# Side-chain swaps in a nanobody designed against the oligosaccharyl transferase subunit Ost3/OST6

The starting design was a 118-residue nanobody modelled against oligosaccharyl transferase subunit Ost3/OST6 from Mortierellaceae, possibly a single domain of it. All structures and binding outcomes were computed rather than measured, and may be mistaken.

Target sequence: MPFMALAQAPDPLSDKIAVLQATAMAHNGIIQLDSNSFDNMLSKPRNYSVVVLFTAMSPEFKCIPCKNFDPEFKLVASSWSKIPDRKRLFFGIVDFKDGQQVFQKFGMVSAPSLLYFPTGDSNQELPDFDRFDFNSR

Starting nanobody: QVQLVESGGGLVRPGGSLRLSCAASGSNLSFFLMGWYRQAPGKQRELVARITVLGSTKYADSVKGRFTISRDNAKNAVYLQMNSLKPEDTAVYYCNARPFSRSGESYWGQGTQVTVSS

In silico complex, binder last:
Amino acid sequence: MPFMALAQAPDPLSDKIAVLQATAMAHNGIIQLDSNSFDNMLSKPRNYSVVVLFTAMSPEFKCIPCKNFDPEFKLVASSWSKIPDRKRLFFGIVDFKDGQQVFQKFGMVSAPSLLYFPTGDSNQELPDFDRFDFNSR
Amino acid sequence: QVQLVESGGGLVRPGGSLRLSCAASGSNLSFFLMGWYRQAPGKQRELVARITVLGSTKYADSVKGRFTISRDNAKNAVYLQMNSLKPEDTAVYYCNARPFSRSGESYWGQGTQVTVSS
């Protein structure tokens, strides 16, 4: 074998980030989530941040603000994915149809909502997202 | 347009029970956050109980343990079981339907009178 530096032992967090990055790249910066993949993505320990859009796109909900915000969120995610040397931040979407258990866990009574999950302790209460003005768009 | 009609109100003695019903037409209530509100003379309308699309409930402190909200999606109806009634529970009781949509407009029934008196 040619002389090569020994590779570092696999870091499970680095492998997880690599999978998340590949998933986001395949879907224009978005990671679609159901209840199980949400729990896996947000599990501790975590050395990346996540912004999750909680939405309800099933026609029965008639959620106009969900339909209006969906392309805005996706535009932000895709624009972020093109920035070199960006922080480890991922953009996820949980639709009510696929993520009912997550909606229940976080006490979500309406859609759309954005939650931010910083690095570290995911049990901390998240900043209030009501500062986004959905009505101005 | 959702139309909500309350029923089951009336006169009852302290310690008695009543069951309020809210029937809907024009939409499937299973996609709404449903609530019961009440308004006593000279007071503001206040939340009594609510039940989410997923069935999670919340109660005002003054009724906790005495009142139970439930829904029957097959009958497209919501109920409020009121036990151990007190004179302080005297009010007009209103059914409310909120869309799951964050900016959605609530729908209200016309109310049903509950009077708790000796």

Numbering is sequential along each chain, not an antibody scheme. In CDR1, Phe31 lay against target Glu60 and Phe61, and Leu33 against Val109. In CDR2, Val53 and Leu54 met target Phe96, with Leu54 also reaching Gln100 and Gln104. In CDR3, Phe100 sat among target Ala56, Phe61, Phe96, Phe103 and loop residues 109–111, and Ser101 touched Cys63. Arg102 hydrogen-bonded to target Ala111, Pro112 and Ser113 and rested on Phe134. Phe100 and Arg102 both paired backbone to backbone with Ala111.

Swaps refer to the binder, and each variant was compared with the parent, the best design at that point.

## 1. Phe31→Gly/Ser101→Val/Arg102→Ser

With these swaps adopted, the binder was predicted to hold the target far more loosely. No reliable pose emerged. Glycine removed the ring covering target Glu60 and Phe61, serine shortened position 102, and valine added bulk beside Cys63; their effects could not be separated.

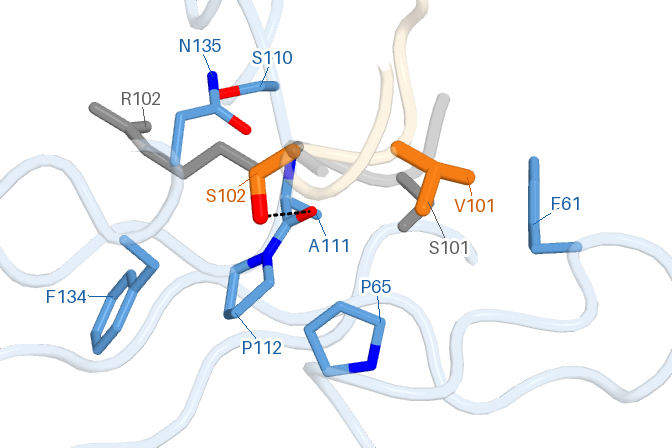
Arg102→Ser and Ser101→Val near target Phe61, Pro65 and Ala111, with old side chains gray, new ones orange and target residues blue. Only one of the repeated predictions is pictured each time, with dashes for its possible hydrogen bonds; the discussion ignores those that don't recur across predictions.

## 2. Phe31→Trp/Arg50→Asn/Arg102→His

Per the model, this combination probably lowered affinity sharply. The binder could not be placed with confidence. Tryptophan may have been too large beside target Phe61, and histidine lacks arginine's reach. Arg50, in CDR2, had no stable target contact to lose.

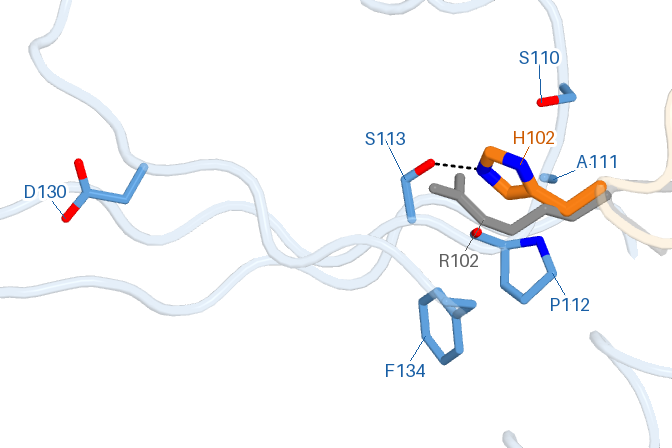
Arg102→His near target Ala111, Ser113 and Phe134.

## 3. Phe31→Arg/Ser101→Thr

The prediction placed this pair far below the parent. Its binding geometry was uncertain. Arginine might in principle pair with target Glu60, but it replaced a ring well suited to Phe61. Threonine added only a methyl group near Cys63, making position 31 the likelier cause.

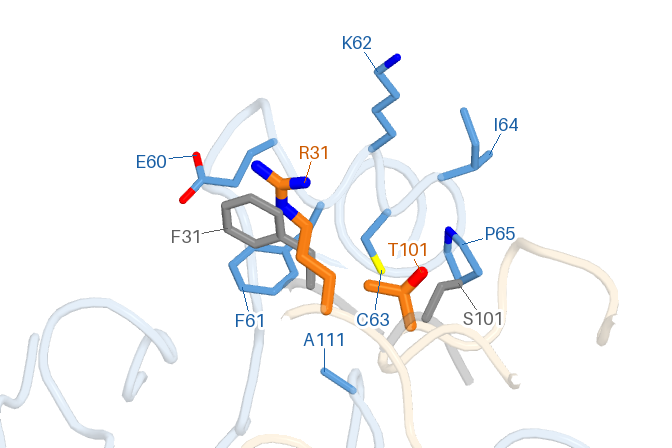
Ser101→Thr and Phe31→Arg near target Glu60, Phe61 and Cys63.

## 4. Arg50→Met/Phe100→Ile

For the binder carrying these swaps, modelled association was strongly disfavored relative to the parent. No dependable complex formed. Isoleucine is hydrophobic but shorter and branched, and probably could not fill the phenylalanine-lined pocket that held Phe100. Methionine also removed a charge from CDR2.

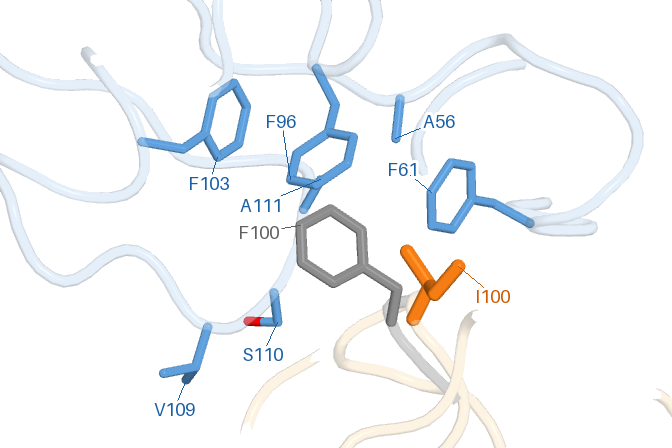
Phe100→Ile, laid onto the earlier design's pose, among target Phe61, Phe96 and Phe103.

## 5. Arg50→Lys/Phe100→Tyr

On computational assessment, this variant badly underperformed the parent. Although both swaps were conservative, the pose became unreliable. Lysine kept the charge at position 50, whereas tyrosine plausibly pushed a hydroxyl into a snug, nonpolar pocket.

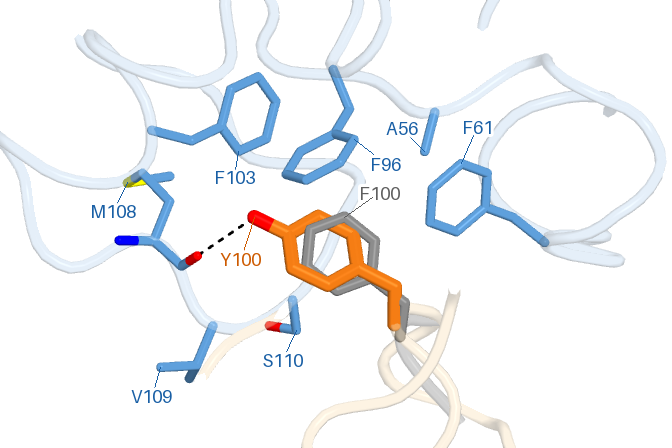
Phe100→Tyr among target Phe61, Phe96 and Phe103.

## 6. Val53→Ile/Ser103→Gly/Ser106→Asp

Here predicted binding improved, and the variant became the parent. Ile53 lay on target Phe96 as valine had, offering slightly more hydrophobic surface. In CDR3, Gly103 gave up a glancing contact with target Pro65, and position 106 remained unengaged. Binder Ser56 gained a hydrogen bond to target Gln104, while Leu33 loosened from Val109. No single swap could be credited.

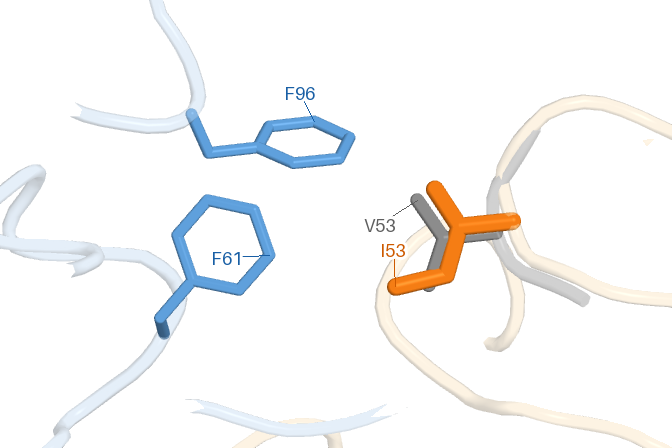
Val53→Ile beside target Phe61 and Phe96.

## 7. Ile53→Thr/Ser101→Arg

Once these swaps were made, the binder was expected to bind far more loosely. The model found no convincing placement. Threonine set a hydroxyl against target Phe96, and arginine brought a long, charged chain to the spot beside Cys63. Either could have disturbed nonpolar packing.

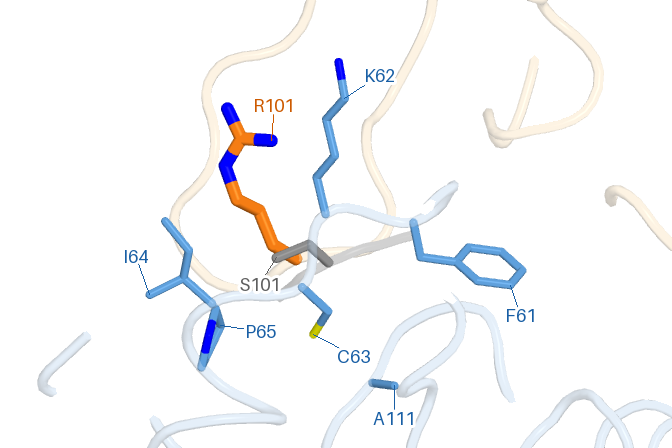
Ser101→Arg, laid onto the earlier design's pose, near target Phe61, Cys63 and Pro65.

## 8. Phe31→Asn/Leu54→Ser/Phe100→Tyr

According to the model, affinity probably fell steeply. The complex was poorly defined. All three swaps added polarity to hydrophobic contacts: Asn31 at target Phe61, Ser54 at Phe96, and Tyr100 in the pocket they line.

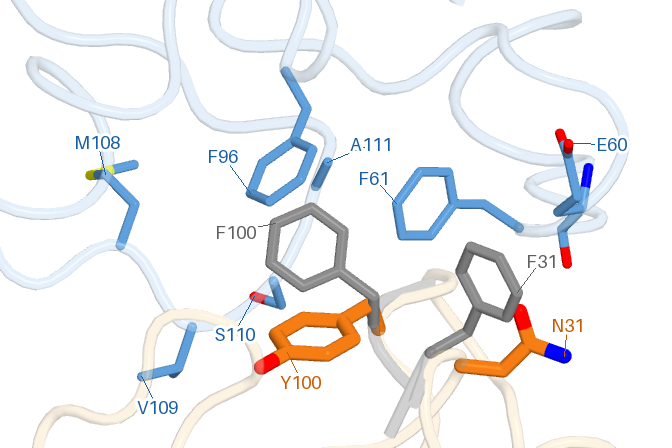
Phe100→Tyr and Phe31→Asn, laid onto the earlier design's pose, near target Glu60, Phe61 and Phe96.

## 9. Phe31→Leu/Ser101→Asn/Arg102→Lys

This variant ranked far below the parent in predicted binding. It nevertheless kept a pose. Leu31 retained target Phe61 but lost Glu60, Asn101 still touched Cys63, and Ile53 gained Phe61. Lys102 preserved the hydrogen bonds to target residues 111–113, lost a Ser110 hydrogen bond and the Phe134 contact, and formed a salt bridge with Asp130. The contacts did not readily explain so large a drop.

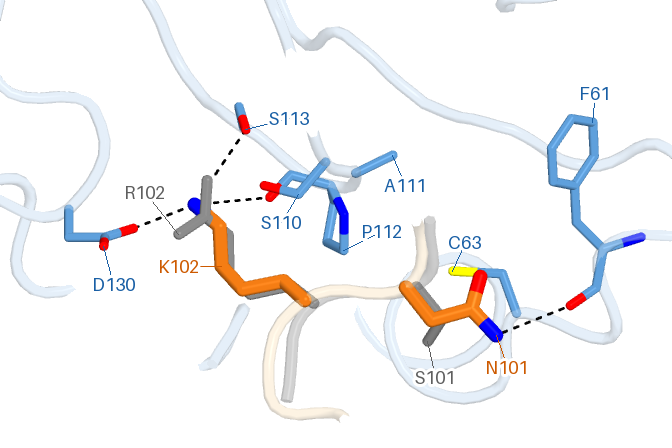
Arg102→Lys and Ser101→Asn near target Cys63, Ala111 and Asp130.

## 10. Phe31→Gly/Phe100→Tyr/Ser101→Glu

With these three swaps, computed association was heavily disfavored. Again no trustworthy pose resulted. The variant lost the ring at position 31, repeated the hydroxyl at 100 and put a negative charge beside target Cys63, any of which might have been responsible.

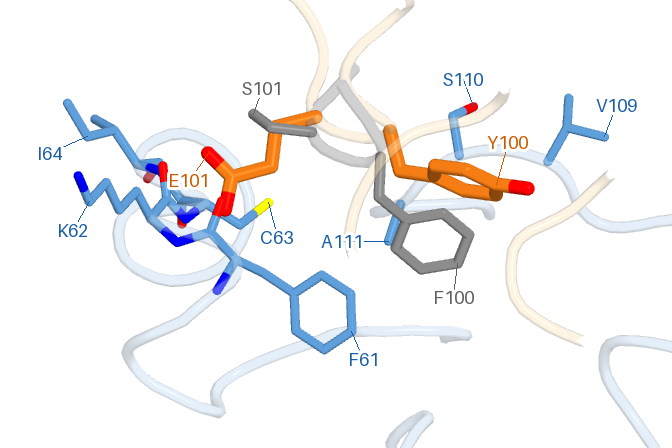
Phe100→Tyr and Ser101→Glu, laid onto the earlier design's pose, near target Phe61, Cys63 and Val109.

## 11. Leu29→Ile/Ile53→Val/Arg102→Gly

In the model, this binder underperformed the parent. Position 29, in CDR1, stayed off the interface, and Val53 only grazed target Phe96. Gly102 kept the backbone pairing with Ala111 but lost arginine's other contacts. Thinner packing at 53 or a more flexible CDR3 may have contributed.

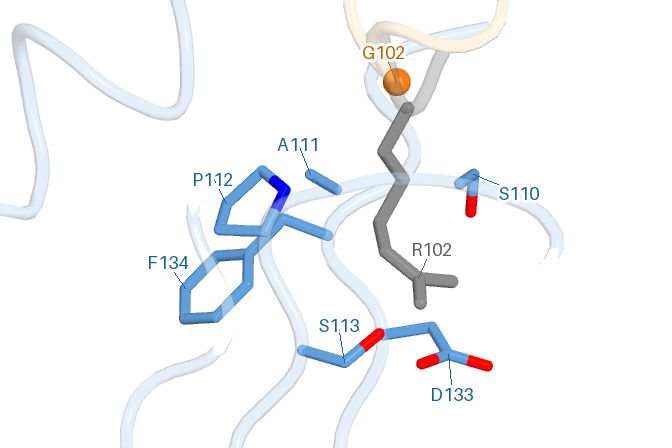
Arg102→Gly near target Ala111, Ser113 and Phe134.

## 12. Phe32→Tyr/Leu33→Val/Arg102→Ser

For this combination, predicted binding got better, and all three swaps were carried forward. Tyr32, like its predecessor, made no lasting contact, but Val33 settled onto target Val109, which leucine had only brushed. Ser102 gave up arginine's distant contacts, keeping the backbone pairing and making a further hydrogen bond to the Ala111 backbone.

Binder Ile53 and Leu54 gained target Phe61 and Phe103, respectively. Against this, the Ser56 bond to target Gln104 lapsed, and binder Arg98 approached the like-charged target Arg137. Closer hydrophobic packing may have outweighed these costs.

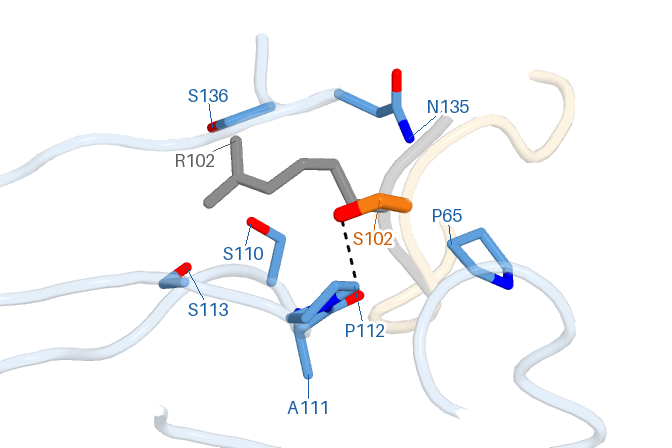
Arg102→Ser near target Ser110, Ala111 and Pro112.

## 13. Ser101→Val/Glu105→Asp

With this pair adopted, the binder was predicted to bind far more tightly and became the parent. Serine had touched only target Cys63, whereas Val101 also reached Phe61 and Pro65, a nonpolar patch suited to its methyl groups. Binder Thr52 gained target Gly107, the Arg98–Arg137 approach disappeared, and Phe100 lost a contact with Met108.

Position 105 remained off the interface, so valine was the likelier contributor, although it was not tested alone. Val101 and Ser102 had also appeared in variant 1, suggesting that Gly31 or the earlier background caused that decline.

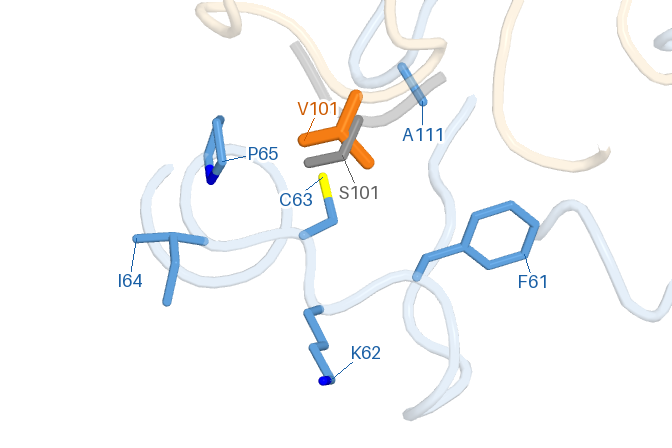
Ser101→Val beside target Phe61, Cys63 and Pro65.

## 14. Arg98→Lys/Phe100→Leu/Ser102→Tyr

The model indicated that these swaps probably cut affinity severely. No credible pose remained. Arg98 had made no persistent contact, but leucine removed the pocket's aromatic partner, and tyrosine may have crowded the backbone pairing with target Ala111.

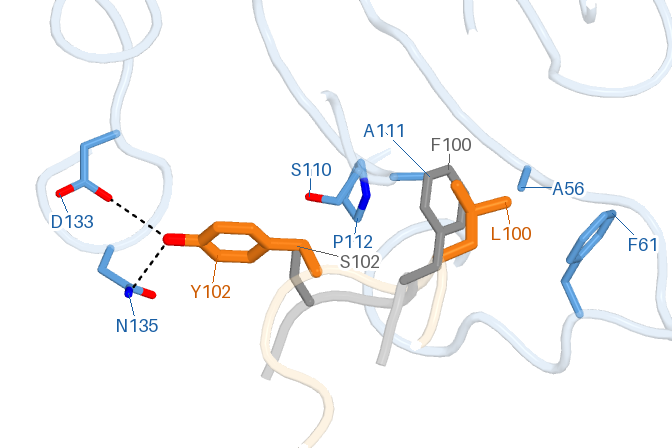
Phe100→Leu and Ser102→Tyr near target Phe61, Ser110 and Ala111.

## 15. Arg50→Trp/Phe100→Ser/Ser102→Ile

The calculation put this variant well beneath the parent, by a wide margin. Its placement was unresolved. Serine would leave the aromatic pocket largely empty, and isoleucine lacks the hydroxyl of Ser102. Tryptophan added bulk where Arg50 by then rested on target Val109.

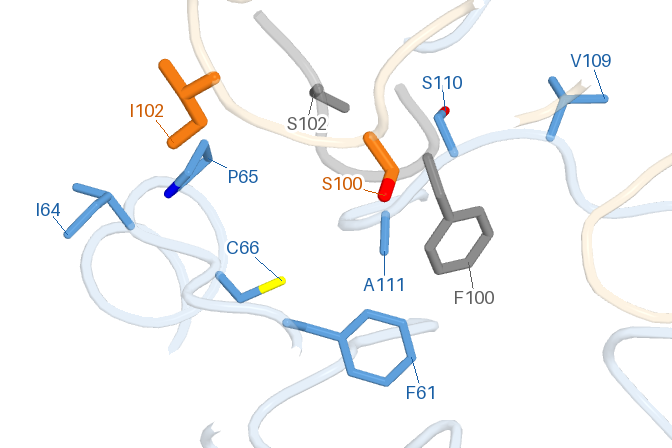
Phe100→Ser and Ser102→Ile, laid onto the earlier design's pose, near target Phe61, Val109 and Ala111.

## 16. Val101→Leu/Ser102→Tyr

For this pair, predicted association was much less favorable than the parent's. The pose became uncertain even with Phe31 and Phe100 intact. Leucine may have overfilled the patch around target Cys63, or tyrosine may have obstructed the approach to Ala111.

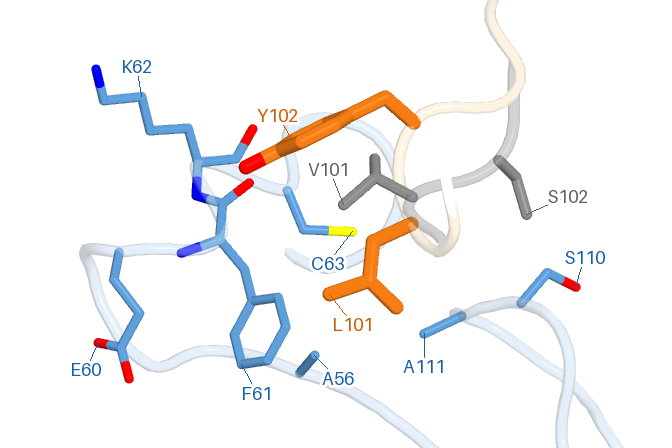
Ser102→Tyr and Val101→Leu, laid onto the earlier design's pose, near target Phe61, Cys63 and Ala111.

## Final design and the target's preferences

Variant 13 was the best overall, with a confidently modelled interface and far better predicted binding than the start. It carried Phe32→Tyr/Leu33→Val/Val53→Ile/Ser101→Val/Arg102→Ser/Ser103→Gly/Glu105→Asp/Ser106→Asp.

Final nanobody: QVQLVESGGGLVRPGGSLRLSCAASGSNLSFYVMGWYRQAPGKQRELVARITILGSTKYADSVKGRFTISRDNAKNAVYLQMNSLKPEDTAVYYCNARPFVSGGDDYWGQGTQVTVSS

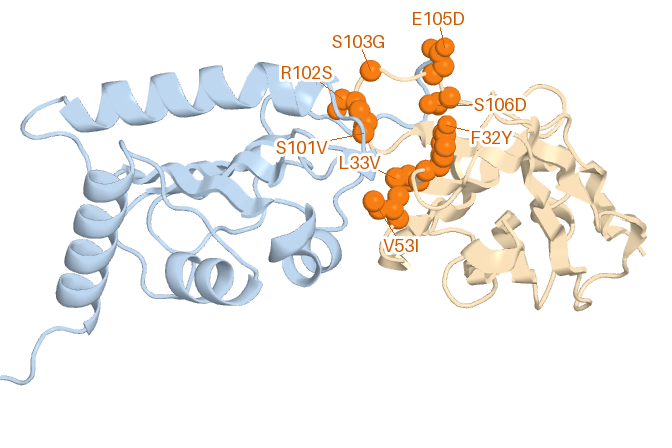
The final complex, with the target pale blue, the binder pale orange and side chains that differ from the start as orange spheres.

The predictions favored a closely fitted hydrophobic interface around target Phe61, Phe96 and Phe103. Binder Phe100 filled that pocket, Phe31 covered Glu60 and Phe61, and Ile53 and Leu54 extended the packing over the target's helices. Compact valines suited position 33, against target Val109, and position 101, against Phe61, Cys63 and Pro65. Binder positions 100 and 102 paired with the target Ala111 backbone, and a small serine sufficed at 102. Binder Arg50, Thr52 and Ser56 added contacts with target Val109, Gly107 and the Gln104 backbone, respectively.

The predictions argued against replacing either Phe31 or Phe100, even conservatively, and against polar residues at 53 or 54, long or charged ones at 101, and bulky hydrophobic or aromatic ones at 102. Because every variant combined several swaps, each of these preferences remains an inference.